The binder covers a largely helical surface of RNA polymerase factor sigma C from Halobacillus, where aromatic and aliphatic side chains lie among charged ones, with loops alongside. Every structure and binding effect described here is a prediction, and nothing has been measured.

Target sequence: MKEKAEEDIKDLTNEGKQSFLNELMESHSKKVYLLAYSYVKDQGTAEDIAQDVFIKCFRYMDRFRGEAAISSWLYRITVNRSKDVLRRNKLAKLKYPLNYFDKEHQSESTEQTYIKQNQRERVLQAVMTLPIKYREVLVLFYFYDQKIEDISMTLEEKENTIKTRLARGREKLKTHPMIQERMI

Starting binder sequence: MSREELRERFRRRYRGIGLFIWRYVLFTLDPRLYEEFRSSGGGEEEIYRRLRERYPEEEVEREFERLVRILDRLLRDLEEDPEERRRRR

This is the structural model for those sequences.
């Protein structure tokens, strides 16, 4: 896979491009799907987005210039498509709350033995409730292990903006109701 | 591994992690199995057992530990002084 230089992608036949696409799907389809899910919070919608991403990848493969890793390019397409879907749906869908994870866990437990484990679940859930501009940088930085410069390329935002949004995202998590329940 | 051994292994190692985290592990390892599980419901132990029917322990454990490491890193960064966080970056 890595032996295909970015310049070589432009020279592929349609059969070659289809083979390259299949390799990308095998190695990245799960990551693309999970990234889309972090935006739309709906499995069916995230599946549709992931399919669209790879269709677009095939259609625009010749435009890939090699300025970033292929994964960053895929993530950029994913982010852009996810945001497009959210924009098109915002009037139609706002009657369905995304508070499944905001509803009570069956346990209001105060048991100290499991405090750290509860914190893990709470912080994961809290990330999913943040506004998109903070959620996306936290997801890319922590779950996708991207450096600031990679996130900057993926989101098409300045590095300083990414740093600021990470810091603010962490502060919003710190003061989040799910996290604050244990602040005495 | 027997069903009882799987239950004991789950209780010793994974107890208290939470259904949301286990659904995420299932989703990342086997999205198709996750789809089947969504309609049927069930708890953390059921997710672990169904994963172990298809995946070796080390693969399930690797993904679980990856998620735990991500969450612990995030929690640590929430607790740190901004100046200390800057020094690590």
């Amino acid at each position: 896979m890595k032996e295909k230089a970015e310049e070589d992608i432009k020279d592929l036949t349609n059969e070659g491009k289809q083979s390259f696409l299949n390799e990308l799907m095998e190695s990245h389809s799960k990551k693309v799907y999970l990234l889309a899910y972090s935006y739309v919070k709906d499995q069916g919608t995230a599946e549709d987005i992931a399919q669209d991403v790879f269709i677009k990848c095939f259609r625009y493969m010749d435009r890939f210039r090699g300025e970033a890793a292929i994964s960053s390019w895929l993530y950029r397409i994913t982010v852009n498509r996810s945001k497009d879907v959210l924009r098109r749906n915002k009037l139609a869908k706002l009657k369905y709350p995304l508070n499944y994870f905001d509803k009570e866990h069956q346990s209001e437990s105060t048991e100290q033995t499991y405090i750290k484990q509860n914190q893990r679940e709470r912080v994961l859930q809290a990330v999913m409730t943040l506004p998109i501009k903070y959620r996306e940088v936290l997801v890319l930085f922590y779950f996708y292990d991207q450096k600031i410069e990679d996130i900057s390329m993926t989101l098409e935002e300045k590095e300083n903006t990414i740093k600021t949004r990470l810091a603010r995202g962490r502060e919003k998590l710190k003061t989040h109701p799910m996290i604050q329940e244990r602040m005495i | 591994m027997s069903r009882e051994e799987l239950r004991e292994r789950f209780r010793r190692r994974y107890r208290g992690i939470g259904l949301f985290i286990w659904r995420y592990v299932l989703f990342t390892l086997d999205p198709r199995l996750y789809e089947e599980f969504r309609s049927s419901g069930g708890g953390e132990e059921e997710i672990y057992r169904r994963l172990r029917e298809r995946y070796p322990e080390e693969e399930v454990e690797r993904e679980f530990e990856r998620l735990v490491r991500i969450l612990d890193r995030l929690l640590r960064d929430l607790e740190e002084d901004p100046e200390e966080r800057r020094r690590r970056r």

What happens when G18Q, L71W and L78W are made together?

Predicted affinity decreases sharply. In the starting binder, loop residue Gly18 grazes target Glu121, while in helix 5 Leu71 rests on target Arg120, Val123 and Leu124, and Leu78 on target Arg170 and Leu173. The variant cannot be placed reliably. The tryptophans may be too bulky, but no single substitution can be blamed.

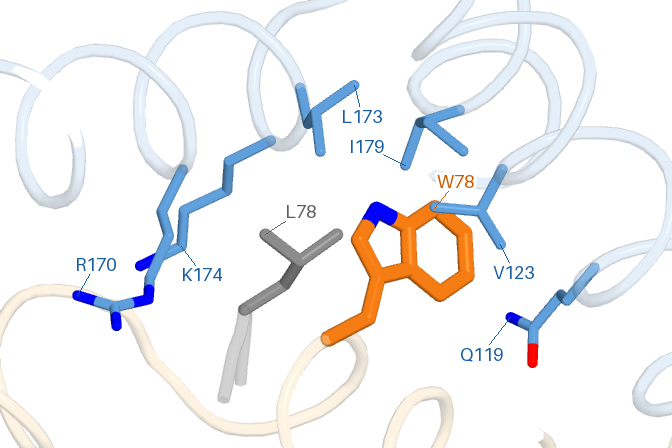
L78W laid onto the earlier pose near target Arg170 and Leu173, with the old side chain gray, the new one orange and target residues blue. Each close-up shows one of several predicted models, with close polar atoms joined by dashes; some don't hold up in repeat predictions, and the text doesn't count them.

How does I21T, in helix 2, fare?

It ranks better and becomes the running best. Ile21 lies against target Arg120 and Glu121, whereas threonine forms a hydrogen bond to Glu121. A hydroxyl probably suits this charged spot better than a hydrocarbon does.

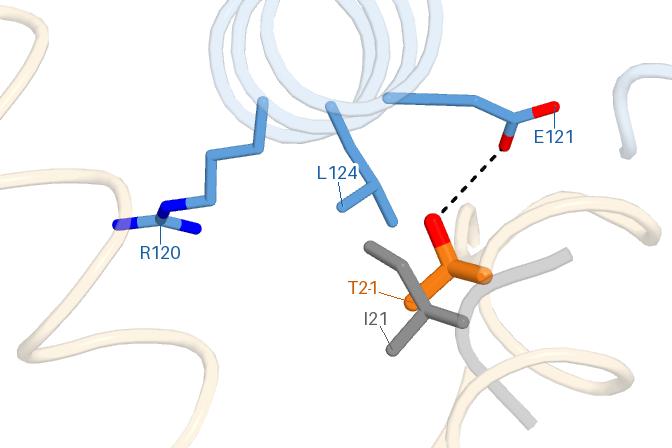
I21T with target Arg120, Glu121 and Leu124.

What do R23F, P31T and E35N do?

Together they are predicted to impair binding. Binder position 23, in helix 2, lets go of target Phe101. In helix 3, Thr31 loses proline's packing on target Tyr33, and Asn35 only skims target Gln43, which glutamate packs against. The binder shifts and its Leu29 loses a backbone hydrogen bond to target Lys30, so the cost may be spread over several sites.

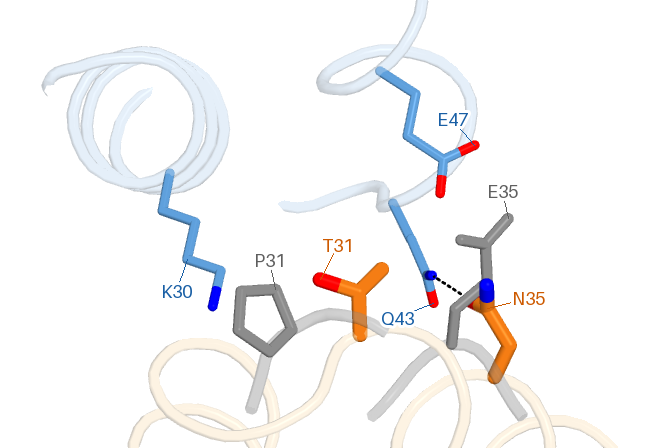
P31T and E35N near target Lys30, Gln43 and Glu47, with the old binder laid onto the new pose.

And the combination of F20M, R38F and L71F?

It is far inferior by the score. In helix 2, Met20 keeps target Phe101 and Glu121 but gives up Leu124 and Gln125. Phe38, in helix 3, settles on target Tyr100, and Phe71 trades target Val123 for Phe143. The binder moves and loses hydrogen bonds to target Glu121 and Lys30, which the new aromatic contacts apparently cannot offset.

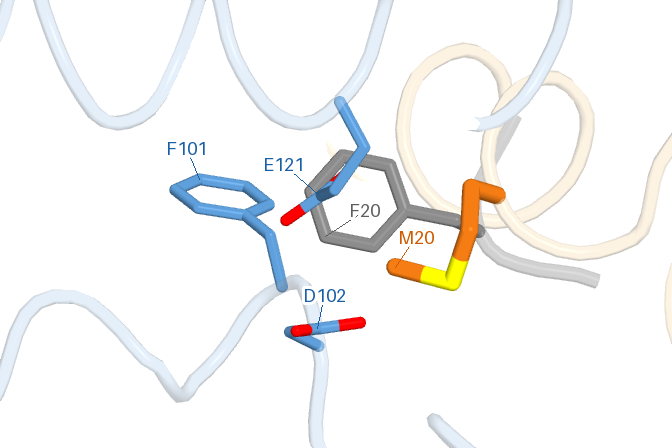
F20M near target Phe101, Asp102 and Glu121, with the old binder laid onto the new pose.

Does L78I make a difference?

Predicted affinity is essentially unchanged, so the running best keeps leucine. Both isomers lie against target Arg170, Leu173 and Lys174, suggesting that either shape fits.

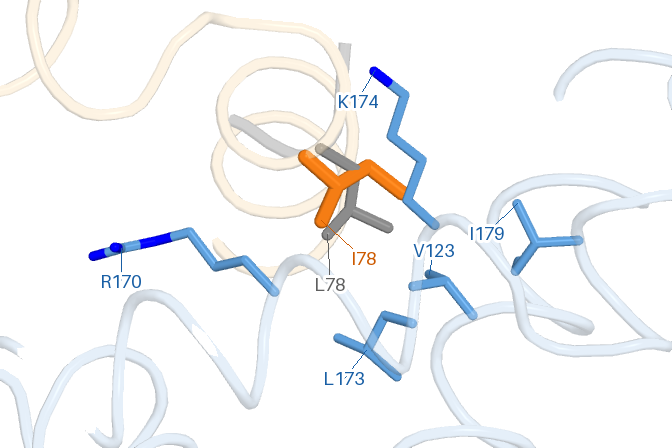
L78I with target Arg170, Leu173 and Lys174.

What follows from R23K, L29R and E35S?

This step ranks worse. Lys23 has no lasting contact with target Phe101, Arg29 in helix 2 loses leucine's backbone hydrogen bond to target Lys30, and Ser35 hardly reaches target Gln43. Binder Phe27 and Pro31 pick up Gln43, seemingly without making up the loss.

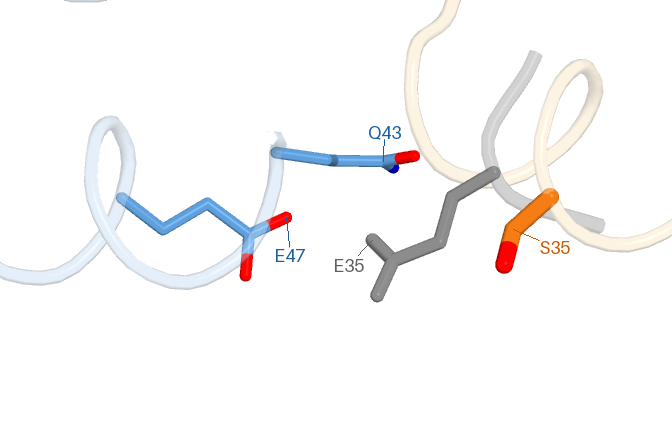
E35S with target Gln43 and Glu47.

How does E35V compare?

It ranks about level and is not kept. Valine leans on target Gln43 just as glutamate does, so the binder's negative charge here appears dispensable.

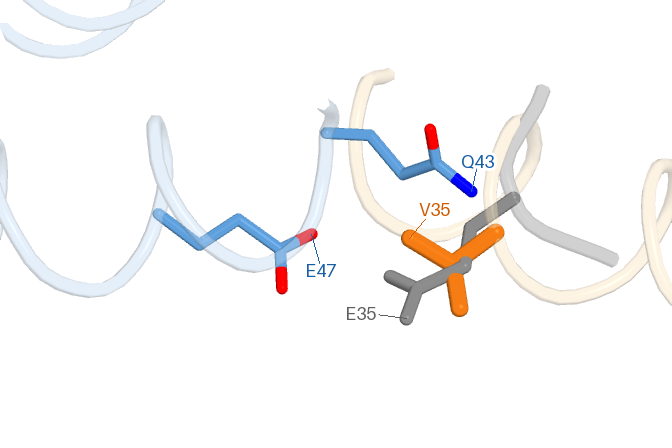
E35V with target Gln43 and Glu47.

What is the effect of Y24M, T28D and L78D?

They are predicted to destabilize the complex severely. In helix 2 of the running best, Tyr24 lies on target Leu124 and Phe143, and Thr28 touches target Leu34 and makes a backbone hydrogen bond to Lys30. No dependable pose emerges for the variant. Removing a ring and putting carboxylates near target Leu34 and Leu173 could each be costly.

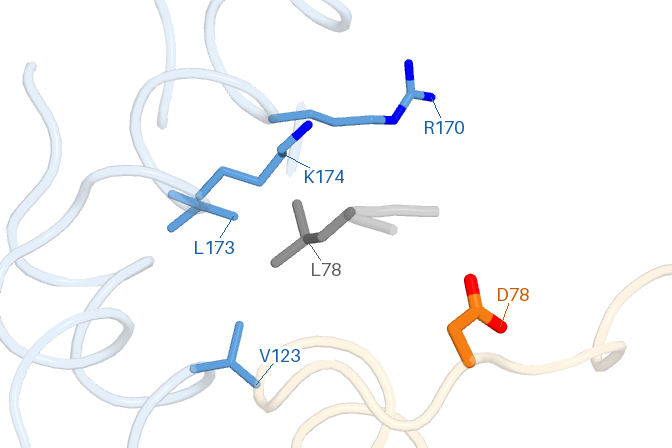
L78D laid onto the earlier pose near target Arg170, Leu173 and Lys174.

Where does F27R leave the design?

It ranks much the same, and the running best stands. Phe27, in helix 2, covers target Tyr33, Leu34 and Tyr37, while arginine retains only Tyr37. The binder shifts, losing backbone hydrogen bonds to target Glu121 and Lys30 but gaining others to Asn118, which may balance out.

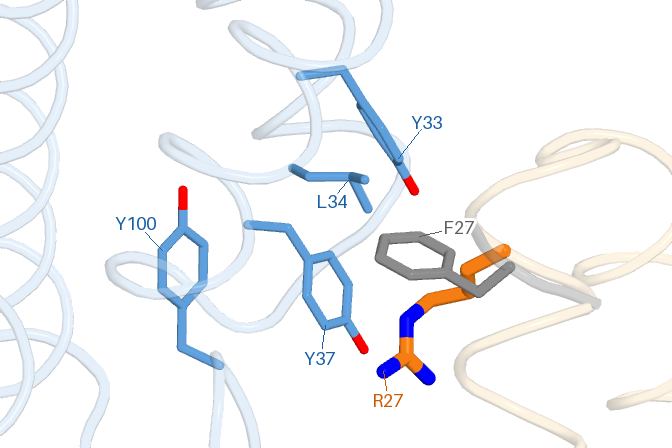
F27R with target Tyr33, Leu34 and Tyr37.

What about E44D, in helix 4?

Predicted affinity decreases. Glu44 only brushes target His105 and Ser107, and the shorter aspartate has no consistent partner. Binder Thr28 and Arg66 also lose hydrogen bonds to target Lys30 and Phe143, but the slight local contacts do not explain why.

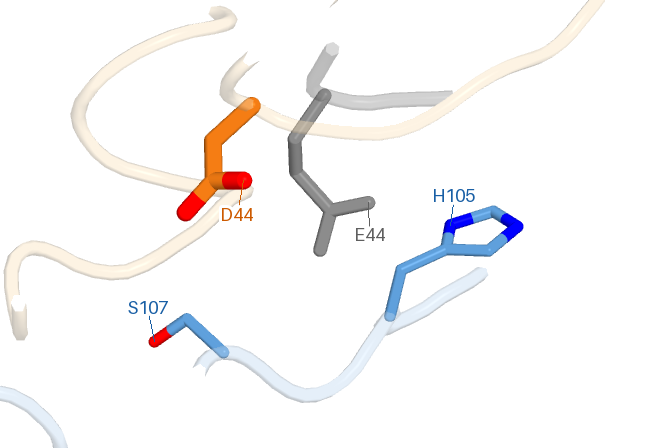
E44D with target His105 and Ser107.

What does L75F do in helix 5?

It is predicted to impair binding. Leucine nestles against target Gln119, Arg120 and Val123, whereas phenylalanine keeps only Gln119 and reaches Arg182. The ring probably fits the leucine's site poorly, and a new backbone hydrogen bond from binder Leu78 to target Lys174 does not rescue it.

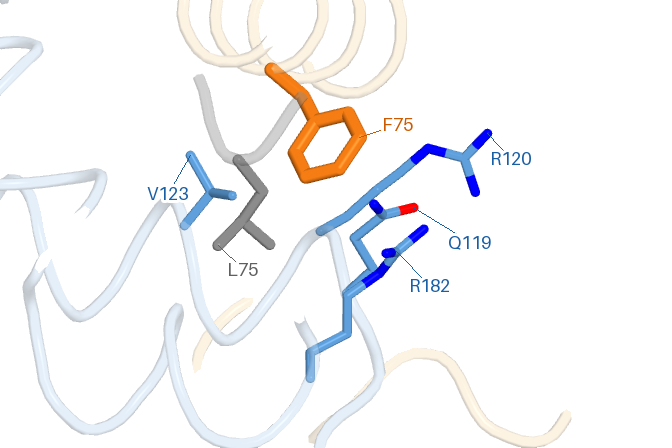
L75F with target Gln119, Arg120, Val123 and Arg182.

How do F20A, F27M and Y34F rank as a set?

They are about equal by the score and are not carried forward. Ala20 loses packing on target Glu121 and Leu124, Met27 loses target Tyr33, and position 34, in helix 3, moves from target Tyr100 to Gln43. The binder shifts and sheds hydrogen bonds too, so the contacts do not account for the tie.

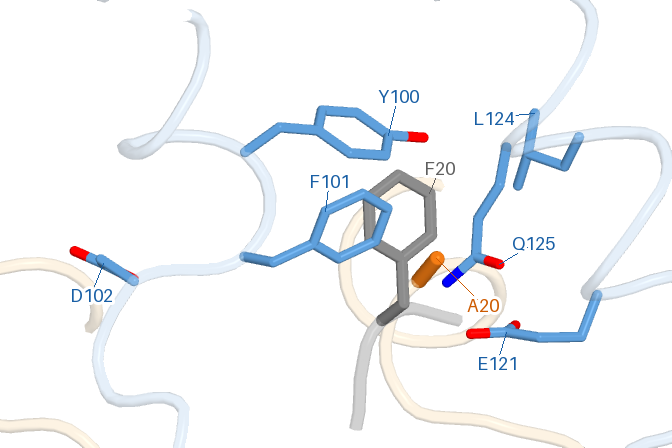
F20A with target Phe101, Glu121, Leu124 and Gln125.

What comes of R23E, I70R and P82K?

The design ranks worse. In helix 5, Arg70 keeps isoleucine's contacts with target Tyr142 and Phe143, adding a hydrogen bond to the Phe143 backbone and a salt bridge to Asp145. Lys82, in helix 6, newly meets target Lys174. However, the pose changes, binder Glu23 and Phe20 both lose target Phe101, and binder Arg66 loses its bond to Phe143. These losses may outweigh the gains.

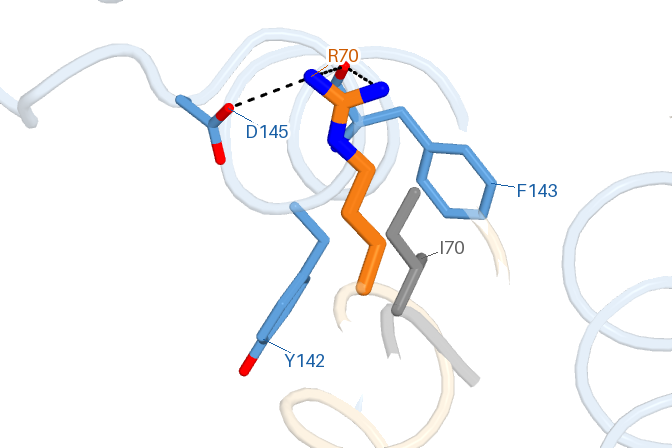
I70R with target Tyr142, Phe143 and Asp145.

What results from R23Q, L74I and R89E?

They are predicted to improve binding, and all three enter the running best. Gln23 stays on target Phe101 and adds a hydrogen bond to the backbone of Asp102, a natural role for an amide. Ile74, in helix 5, keeps target Val123 and Tyr142 but releases Leu173. Glu89, at the binder's tail, comes just within reach of target Arg170, an opposite charge. Binder Phe20 and Tyr24 also extend their packing. The new hydrogen bond plausibly helps, though the substitutions are not tested separately.

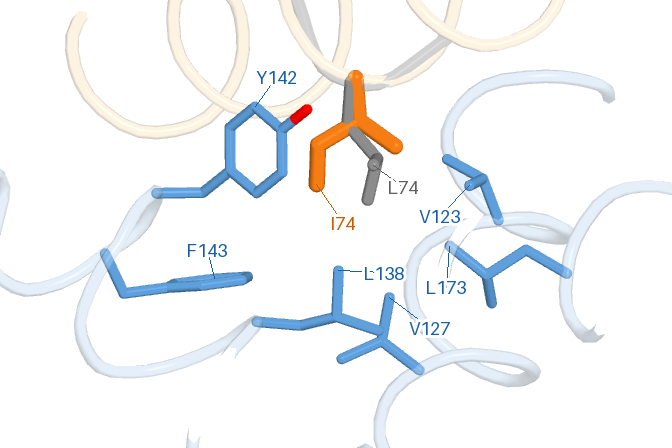
L74I with target Val123, Tyr142 and Leu173.

What does F20A do on its own?

Predicted affinity decreases. Phe20 now spans target Tyr100, Phe101, Glu104, Glu121, Leu124, Gln125 and Met128, while alanine reaches only Glu121 and Gln125. The ring seems to matter in this design, and the earlier tie may reflect the accompanying substitutions and a different pose.

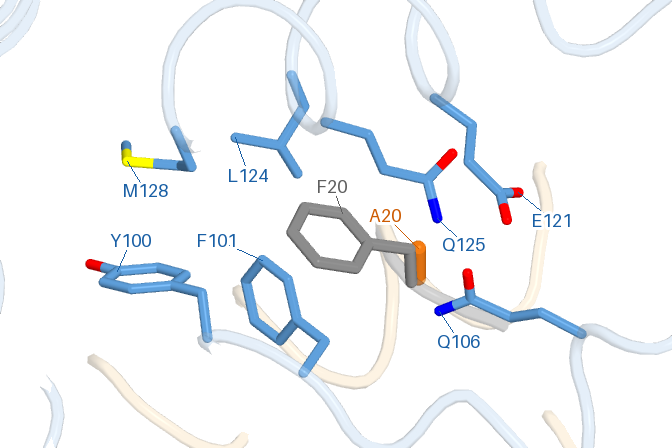
F20A with target Phe101, Glu121, Leu124 and Met128.

How does L75I turn out?

The ranking hardly moves, so leucine stays. Isoleucine preserves the contacts with target Gln119, Arg120 and Val123. Set beside L75F, this suggests a site suited to a medium-sized aliphatic side chain.

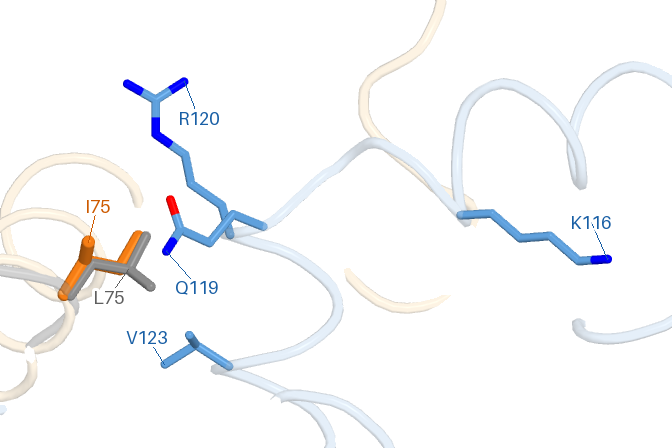
L75I with target Gln119, Arg120 and Val123.

And D72E, in helix 5?

It is inferior by the score. Both acids form a salt bridge with target Arg120, so the contacts offer no explanation, although the longer glutamate may give up more flexibility to make it.

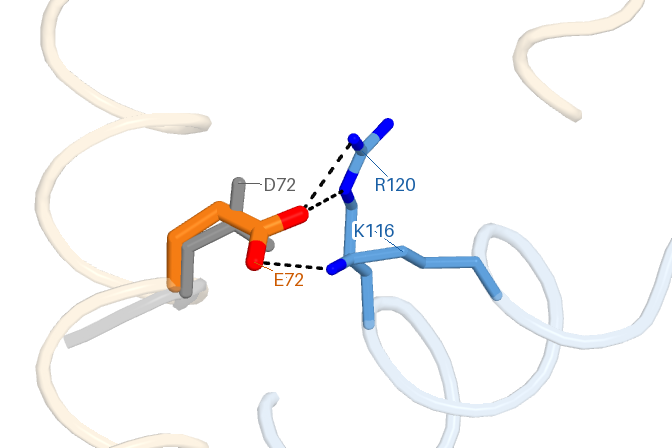
D72E with target Lys116 and Arg120.

The best design overall carries I21T, R23Q, L74I and R89E. It ranks far better than the start, and its interface is predicted with confidence.

Final binder sequence: MSREELRERFRRRYRGIGLFTWQYVLFTLDPRLYEEFRSSGGGEEEIYRRLRERYPEEEVEREFERLVRILDRILRDLEEDPEERRRRE

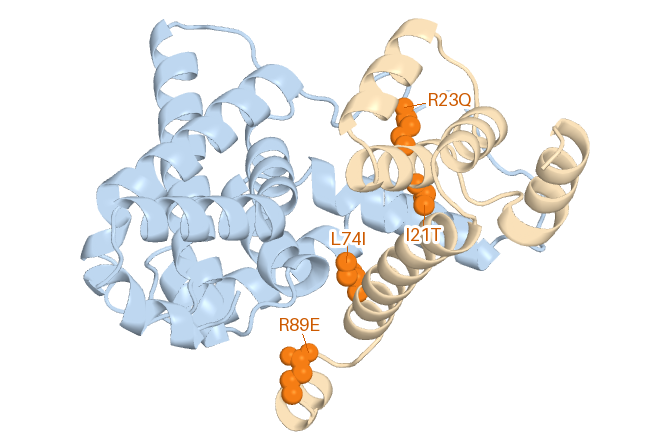
The final complex, with the target pale blue, the binder pale orange and side chains that differ from the start as orange spheres.

The predictions favor an interface carried by binder helices 2 and 5. In helix 2, they favor an aromatic ring at position 20 between target Phe101 and Leu124, and a small hydrogen-bonding residue at 21 facing target Glu121. Glutamine at 23 and tyrosine at 24 belong to the best design, though neither is tested alone. In helix 5, medium aliphatic residues at 71, 74, 75 and 78 cover the patch around target Val123 and Leu173, and aspartate is preferred to glutamate at 72, opposite target Arg120.

Isoleucine is tolerated at binder positions 75 and 78, as are arginine at 27 and valine at 35. The predictions argue against phenylalanine at 75, aspartate at 44 and alanine alone at 20. Aromatics at 71, and tryptophan or aspartate at 78, also look risky, although that evidence comes only from combined substitutions.